# A nanobody against a RelE/ParE family toxin

The target is a bacterial type II toxin-antitoxin system RelE/ParE family toxin.

Target sequence: MIYKNKAFTRFARQQRISDLALCEAVERAERGLVDADLGGGVIKQRIARPGAGRSGGFRSIVLFRTADRAFFVYGFAKNERENIRDDELTAFRLLASELLAYTREQLQTAQEAGILIEVACPPSAEVENLA

Starting nanobody, numbered sequentially rather than by an antibody scheme: EVQLVESGGGLVQPGGSLTLSCAASGSDFEPIIMAWYRQAPGKKRELVAGIAVLYLTNYMDSVKGRFTISRDNAKNSVYLQMNSLRAEDTAVYYCAAAVIELGGTSRLGHYWGQGTLVTVSS

Predicted complex (target, then binder):
Amino acid sequence: MIYKNKAFTRFARQQRISDLALCEAVERAERGLVDADLGGGVIKQRIARPGAGRSGGFRSIVLFRTADRAFFVYGFAKNERENIRDDELTAFRLLASELLAYTREQLQTAQEAGILIEVACPPSAEVENLA
Amino acid sequence: EVQLVESGGGLVQPGGSLTLSCAASGSDFEPIIMAWYRQAPGKKRELVAGIAVLYLTNYMDSVKGRFTISRDNAKNSVYLQMNSLRAEDTAVYYCAAAVIELGGTSRLGHYWGQGTLVTVSS
């Protein structure tokens, strides 16, 4: 399950970051390939940009639990931001302690309130059919 | 760009109650967490209570069962109901918020109020 908050949704729209790019970033995180593990369920993750050089992509703060859920909550370009401050990280860890502990009902309530927006991940190429 | 305005501090007897309020205002932002911290003279500032998005509250051990944090998302406000106050609760209480500012380039901001004094004394 992959979500984004309102702030990240706006960032992604402004930077033309597709839901597919977010899905691929989470797939890499599922394999242990993260830009940085910041502790407390908080990771910094690279988001690929079509046509960008290897260091020209975006970074995101993602609240992540392997094989369960991911929440994109803050995005930035590498050339605009150097580090997350300790007080900022403390805030993200508190947010992670809530969102990673949500029940299915709580996630649904947050979606209905417009606080979380589901990221649509297309399935792999599938053969729907007769055996 | 974001301002936090606290109110509700004052002098109260042991066993009494106070409600602290904090309103966040400013241009286009999304709060991700709001919290109350406190600092007594000669001590480090400590997290008293935090509230994220909708449900999760976190409290320091010594205030559990006595303090309740709540949030009004429509007003971007956070409240701390303090009951059964003790002398050890005397401190300056600070509202804090971590927000994402939504002007041109999204920015992570961390803001503090000016503080409101709570004195618990006989």

All structures and outcomes here were predicted computationally, and none has been tested by experiment.

## CDR2 and the middle of CDR3

The first round made L56E+I100Y. The binder's Leu56 had rested against target Ser97 and Glu98, with a backbone hydrogen bond to the latter, while Ile100 touched target Ala7 and Tyr74. The calculation disfavored the pair, so the starting design remained the running best. The variant could not be placed reliably. Repulsion from target Glu98 or crowding by the tyrosine could have been responsible.

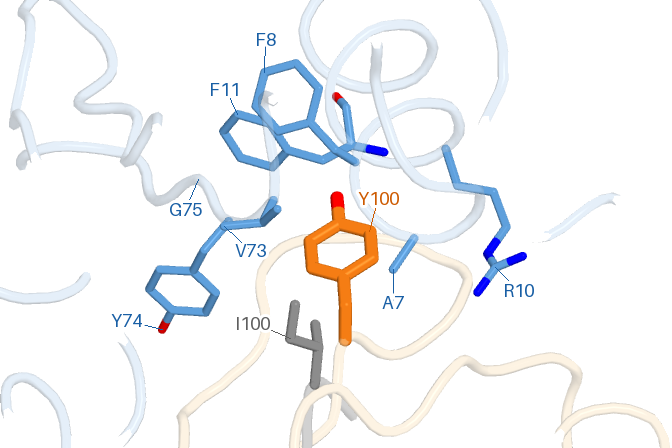
Binder edit I100Y near target Ala7, Phe11 and Tyr74, with the old side chain gray, the new one orange and target residues blue. These views use one predicted model apiece and draw its polar contacts as dashes; the text goes by what most predictions agree on, which may be fewer bonds.

Round two made A52V in CDR2, where alanine only grazed target Leu95 and Glu98. This edit was strongly favored by the calculation and entered the running best. Val52 nestled against Leu94 and Leu95 on a target helix, suggesting that its extra methyl groups filled a hydrophobic gap. Among other adjustments, the binder's framework residue Asn73 reached target Ile115.

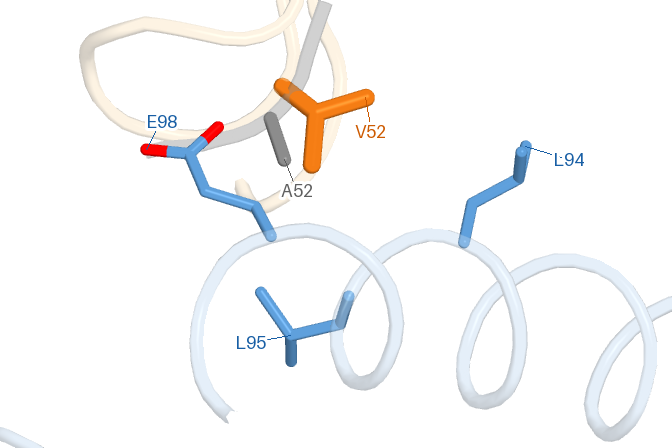
Binder edit A52V beside target Leu94, Leu95 and Glu98.

Next came Y55N. The binder's Tyr55 had lain against target Glu98, Tyr102 and Gln106, with a backbone hydrogen bond to Glu98. The calculation strongly disfavored the change. Asn55 kept the hydrogen bond but lost the packing, so the broad surface of the ring was probably what mattered.

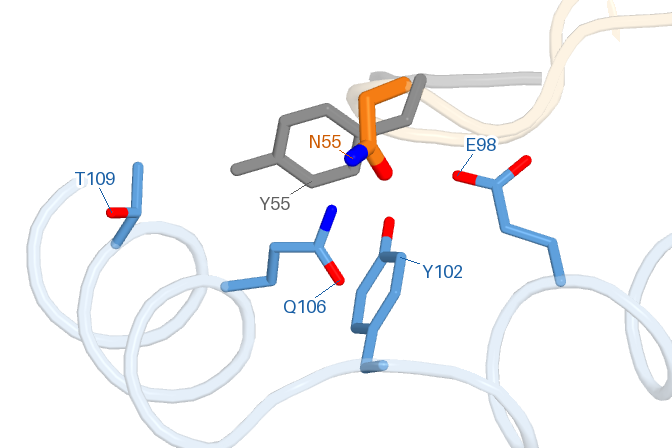
Binder edit Y55N with target Glu98, Tyr102 and Gln106.

Round four combined L102M+S106L in CDR3. The binder's Leu102 had touched target Ala7 and Arg10, while Ser106 offered only a backbone hydrogen bond to target Tyr74. The pair was favored by the calculation, and both edits joined A52V in the running best. The old contacts survived, Met102 added a backbone hydrogen bond to target Arg10, and Leu106 settled against target Ala7, Phe11 and Tyr74. Covering this largely aromatic patch is a plausible source of the gain, although the round did not separate the edits.

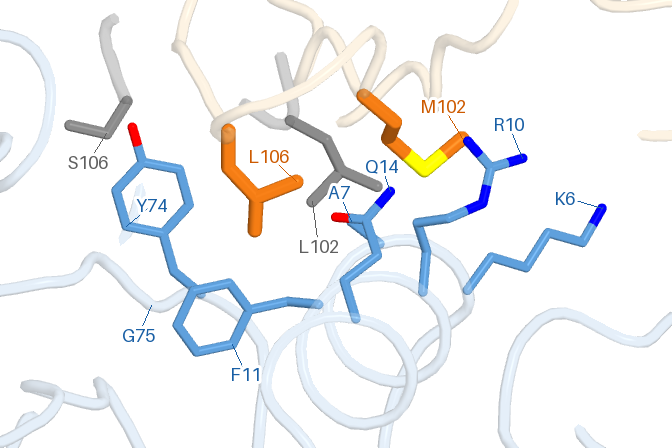
Binder edits L102M+S106L with target Ala7, Arg10, Phe11 and Tyr74.

## CDR1 and the later part of CDR3

Round five made I32L at a CDR1 residue that touched target Leu95. The calculation disfavored it. Leu32 touched the same partner, so the contacts did not explain the difference.

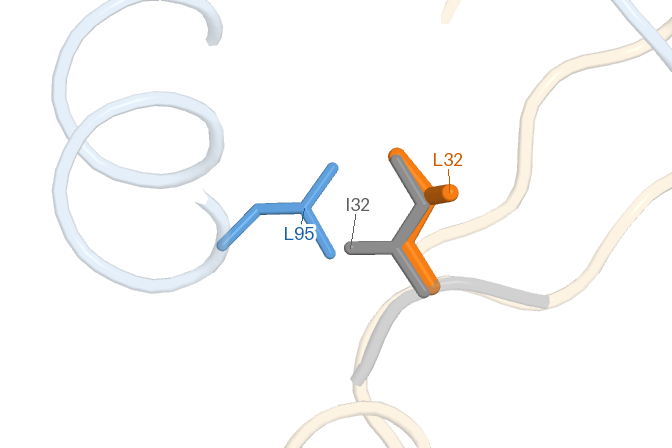
Binder edit I32L beside target Leu95.

G104Y then replaced a CDR3 glycine that only brushed target Gln14. It was strongly disfavored. Tyr104 made a backbone hydrogen bond to target Tyr74, but the binder's Leu106 came away from target Ala7 and Phe11. Glycine allows backbone shapes that other residues resist, and a bulky replacement may have forced the loop to rearrange.

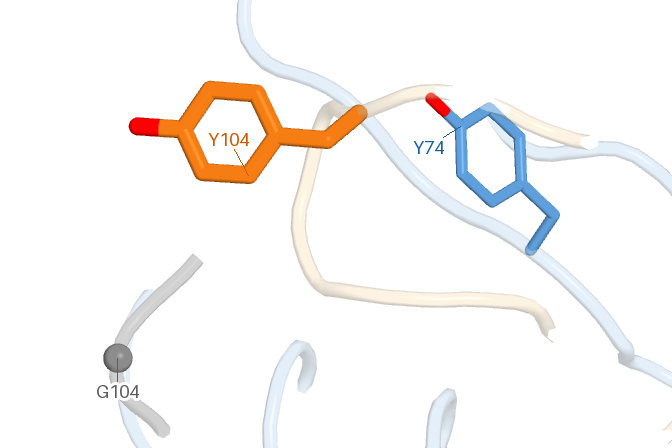
Binder edit G104Y near target Tyr74, with the old binder laid onto the new pose.

Round seven made L108D+H110R. The binder's Leu108 had leaned on target Glu88 and formed backbone hydrogen bonds to target Tyr74 and Arg85, while His110 hydrogen-bonded to target Asp87. The calculation strongly disfavored this combination. The binder shifted, and neither new residue held a consistent contact. Aspartate may have been repelled by this acidic stretch of the target, and arginine found no lasting salt bridge despite its complementary charge.

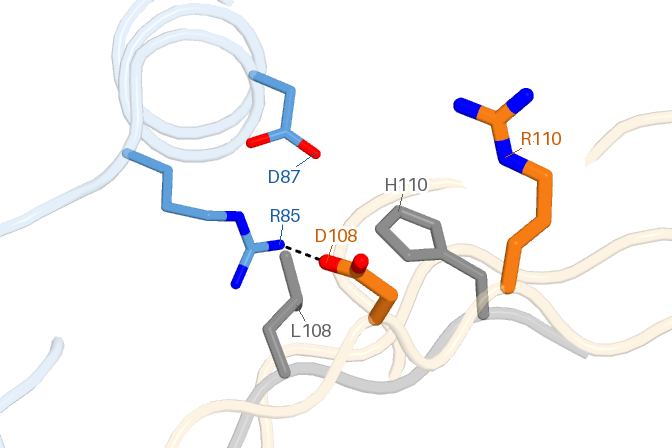
Binder edits L108D+H110R near target Arg85 and Asp87, with the old binder laid onto the new pose.

## Around the target's Glu98, Arg10 and Glu88

Round eight made L56Q+L108K, replacing the binder leucines that lay against target Ser97 and Glu98 and against target Glu88, respectively. The result was strongly disfavored by the calculation. Gln56 gained hydrogen bonds, including one to target Ser97, but the pose moved and Lys108 sat close to target Arg85. Repulsion between those positive charges may have contributed. In any case, new hydrogen bonds did not guarantee a better design.

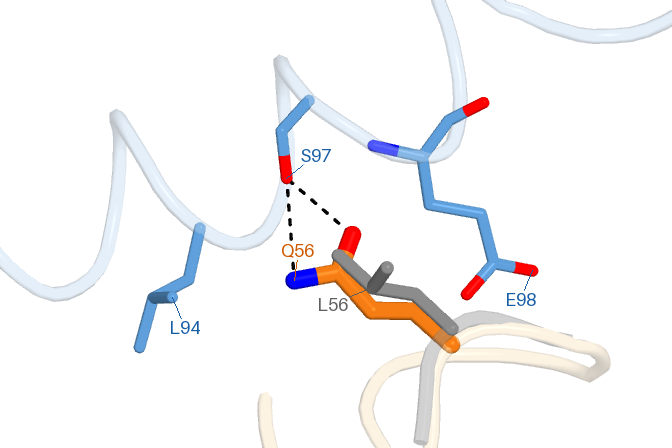
Binder edit L56Q with target Leu94, Ser97 and Glu98.

V53T+M102L followed. The binder's Val53 had touched target Ile115, and Met102 had contacted target Ala7 and Arg10. The calculation strongly disfavored the pair. Both positions kept their packing partners, but the backbone hydrogen bond to target Arg10 disappeared, as did the contacts of binder Leu106 with target Ala7 and binder His110 with target Asp87. Threonine's hydroxyl may have suited a hydrophobic neighbor poorly, though its effect could not be separated from the return to leucine.

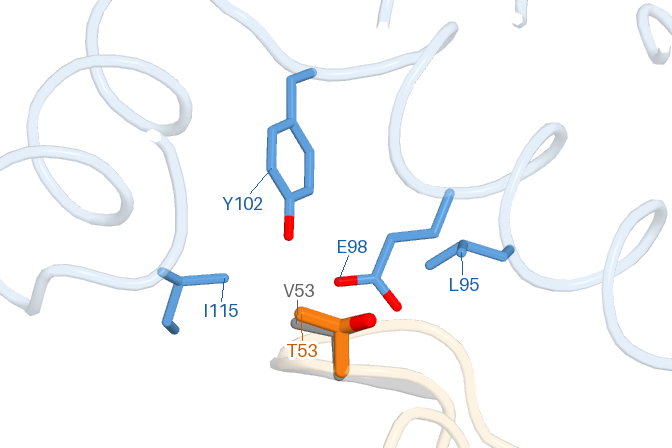
Binder edit V53T with target Leu95, Glu98, Tyr102 and Ile115.

Round ten made V52Q, changing the valine seated against target Leu94 and Leu95. This was strongly disfavored, and no dependable binding arrangement emerged. Taken with the earlier alanine, the result suggested a small hydrophobic space that alanine underfilled and for which glutamine was too long or too polar.

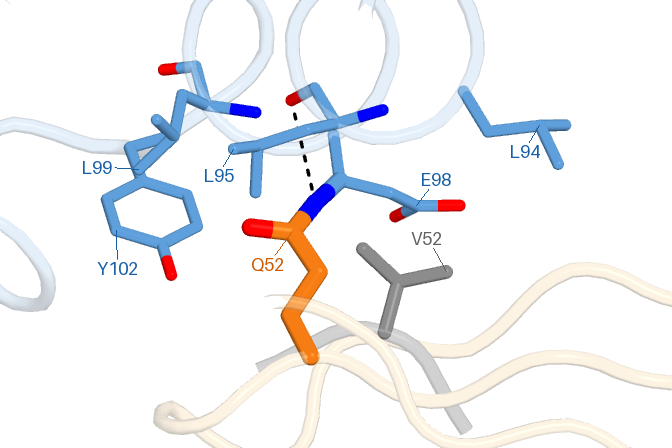
Binder edit V52Q among target Leu94, Leu95, Glu98 and Leu99.

M102I replaced the methionine that lay along target Ala7 and Arg10. The calculation was essentially indifferent, and the running best kept methionine. Ile102 preserved the packing without the backbone hydrogen bond to target Arg10. Meanwhile, binder Leu54 reached target Ala110, and binder Gly104 gained a backbone hydrogen bond to target Gln15. Perhaps the lost bond mattered little, or these gains offset it.

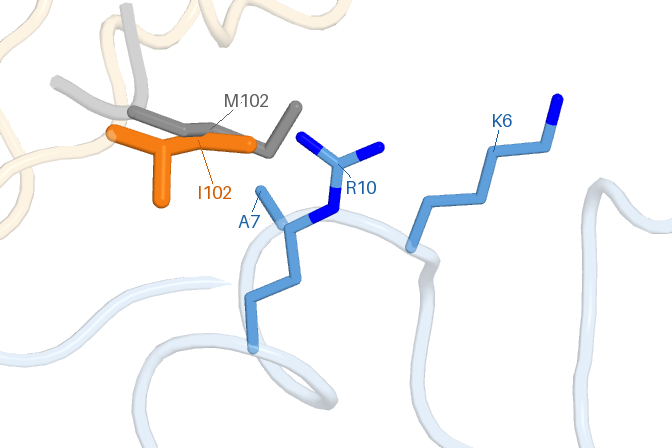
Binder edit M102I beside target Lys6, Ala7 and Arg10.

Round twelve made I100M+L108H. The binder's Ile100 had touched target Ala7 and Tyr74, and Leu108 had engaged target Tyr74, Arg85 and Glu88. Together the edits were strongly disfavored by the calculation. Met100 moved to target Glu88 and Phe92, and His108 met target Asp87 and Glu88 without the former backbone hydrogen bonds. Binder Leu106 also left target Ala7 and Phe11, suggesting that CDR3 had become less well seated.

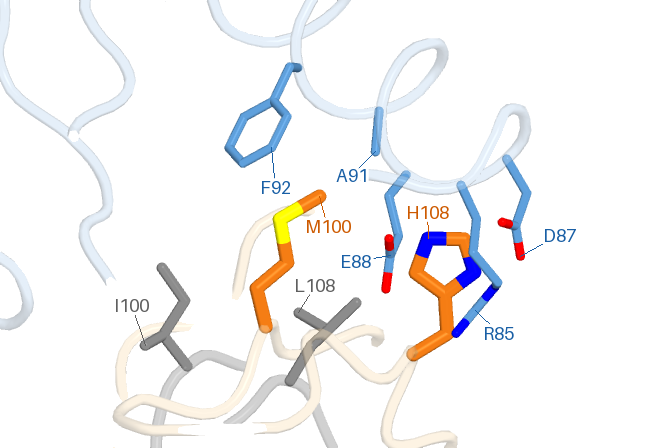
Binder edits I100M+L108H near target Asp87, Glu88 and Phe92, with the old binder laid onto the new pose.

## Around the target's Ile115, Glu98 and Tyr74

Round thirteen made L54V+L108G. The binder's Leu54 had touched target Ile115 and formed a backbone hydrogen bond to target Glu98, while Leu108 linked CDR3 to target Tyr74, Arg85 and Glu88. The calculation strongly disfavored the variant. Val54 kept its hydrogen bond but no longer reached target Ile115, Gly108 merely skimmed target Asp87, and binder Leu106 lost its bond to target Tyr74. Both edits removed hydrophobic surface, so either could have been costly.

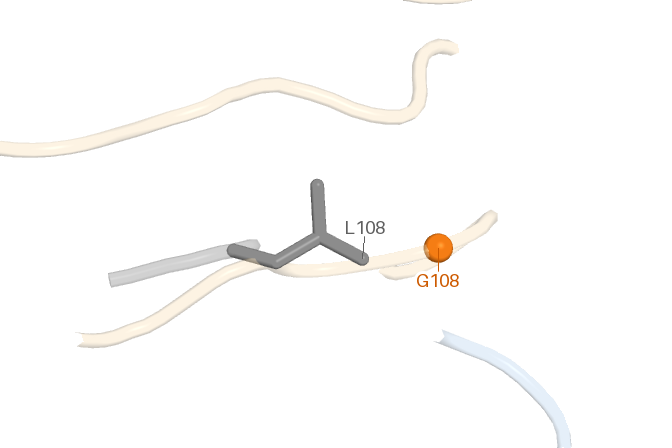
Binder edit L108G, with the old binder laid onto the new pose and no target residue near enough to draw.

D28S+L56D changed the binder's Asp28, which formed a salt bridge with target Arg10, and Leu56, which rested on target Ser97 and Glu98. This pair was strongly disfavored, and the binder's placement became uncertain. Serine cannot form that salt bridge, and aspartate would bring a negative charge near target Glu98, so both were plausible causes.

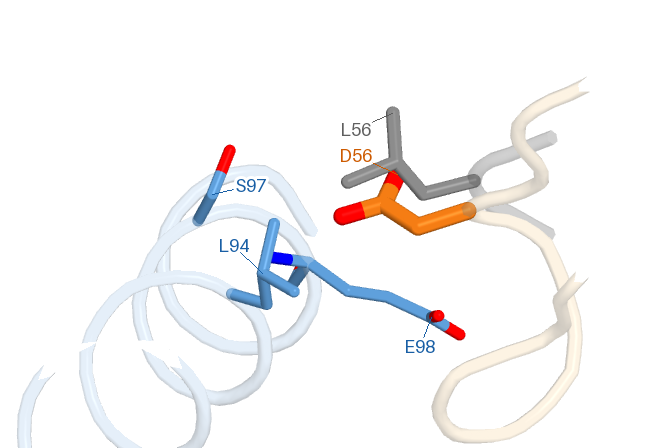
Binder edit L56D with target Leu94, Ser97 and Glu98.

Round fifteen made L54K alone, at the leucine next to target Ile115. The calculation strongly disfavored it and gave no trustworthy pose. Although lysine might seem a good partner for nearby target Glu98, the original hydrogen bond had used the binder's backbone. The side chain probably needed to be hydrophobic.

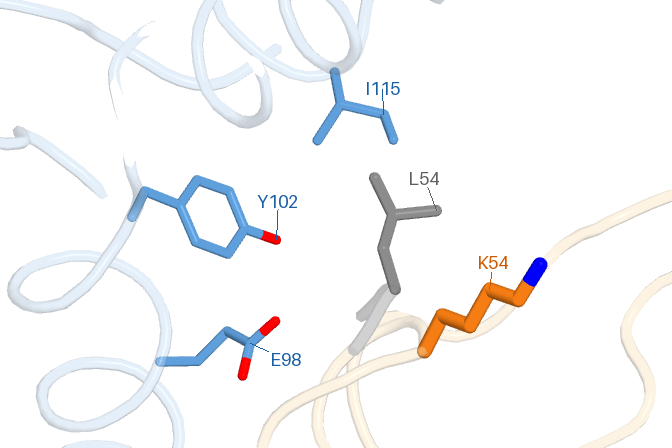
Binder edit L54K with target Glu98, Tyr102 and Ile115.

Next was L106Y+R107A. The binder's Leu106 had covered target Ala7, Phe11 and Tyr74, whereas Arg107 made only glancing contact with that tyrosine. The pair was disfavored by the calculation. Tyr106 turned to target Arg85, Ala107 met target Tyr74, Glu88 and Phe92, and binder Met102 reached target Phe8 and Phe11. The loop apparently repacked in a way that only partly replaced its earlier contacts.

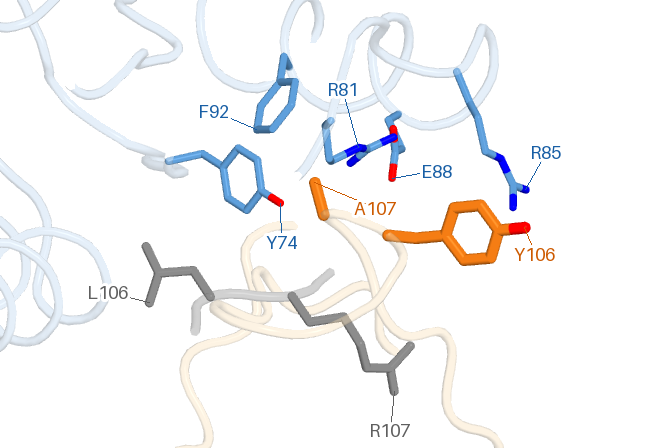
Binder edits L106Y+R107A near target Tyr74, Arg85, Glu88 and Phe92, with the old binder laid onto the new pose.

R107G changed only that arginine, with its faint contact to target Tyr74. The calculation strongly disfavored the edit. Gly107 grazed target Arg85, Asp87 and Glu88, while binder Leu106 lost target Ala7 and Phe11 and its hydrogen bond to target Tyr74. Glycine's flexibility may have unsettled the neighboring leucine, which would explain why a position with so little direct contact mattered.

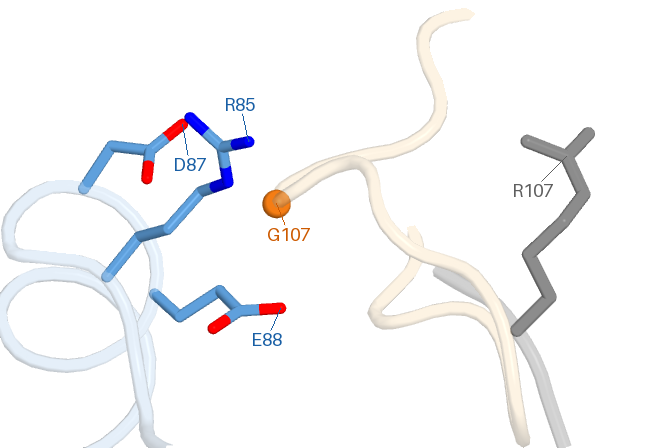
Binder edit R107G near target Arg85, Asp87 and Glu88, with the old binder laid onto the new pose.

Round eighteen made L54N at the leucine contacting target Ile115 and Glu98. It was strongly disfavored by the calculation, and the complex could not be modelled with confidence. Asparagine resembles leucine in shape but is polar, which again pointed to a need for hydrophobic surface here.

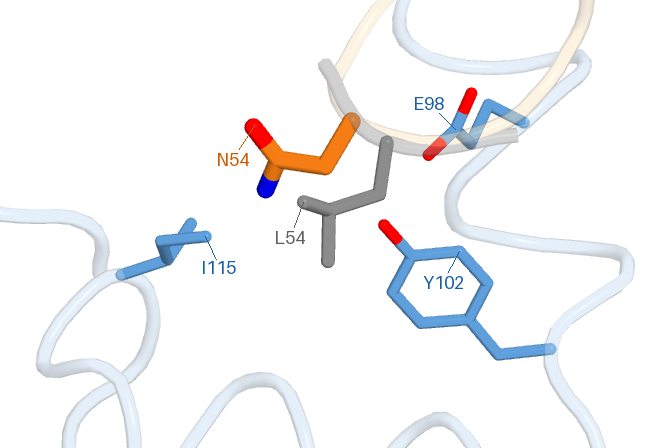
Binder edit L54N near target Glu98, Tyr102 and Ile115, with the variant laid onto the earlier design's pose.

## The whole interface

The best design overall carried A52V+L102M+S106L. The calculation strongly favored it over the starting nanobody and predicted its interface with confidence.

Final sequence: EVQLVESGGGLVQPGGSLTLSCAASGSDFEPIIMAWYRQAPGKKRELVAGIVVLYLTNYMDSVKGRFTISRDNAKNSVYLQMNSLRAEDTAVYYCAAAVIEMGGTLRLGHYWGQGTLVTVSS

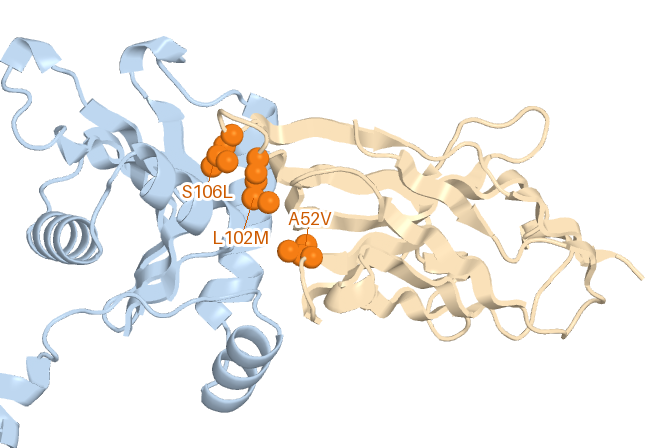
The whole final complex, with the target pale blue, the binder pale orange and the side chains changed by A52V+L102M+S106L as orange spheres.

The predictions favor a binder that covers two largely hydrophobic regions of this target. Against the target's Leu94, Leu95, Tyr102 and Ile115, they favor a CDR2 with a compact valine at 52, leucine at 54 and an aromatic ring at 55, while the loop's backbone hydrogen-bonds to target Glu98. Against the target's Ala7, Arg10, Phe11 and Tyr74, they favor a CDR3 with methionine or isoleucine at 102 and, on the evidence of paired edits, isoleucine at 100 and leucine at 106.

They also favor keeping the binder's Ile32. Its Val53, Leu56 and Leu108, the Asp28 salt bridge and the His110 hydrogen bond appear worth preserving too, although each was changed only alongside another residue. The changes to avoid in the binder are polar or charged side chains at 52 and 54, probably acids near the target's Glu88 and Glu98, and edits likely to reshape CDR3, such as a bulky residue at 104 or glycine at 107.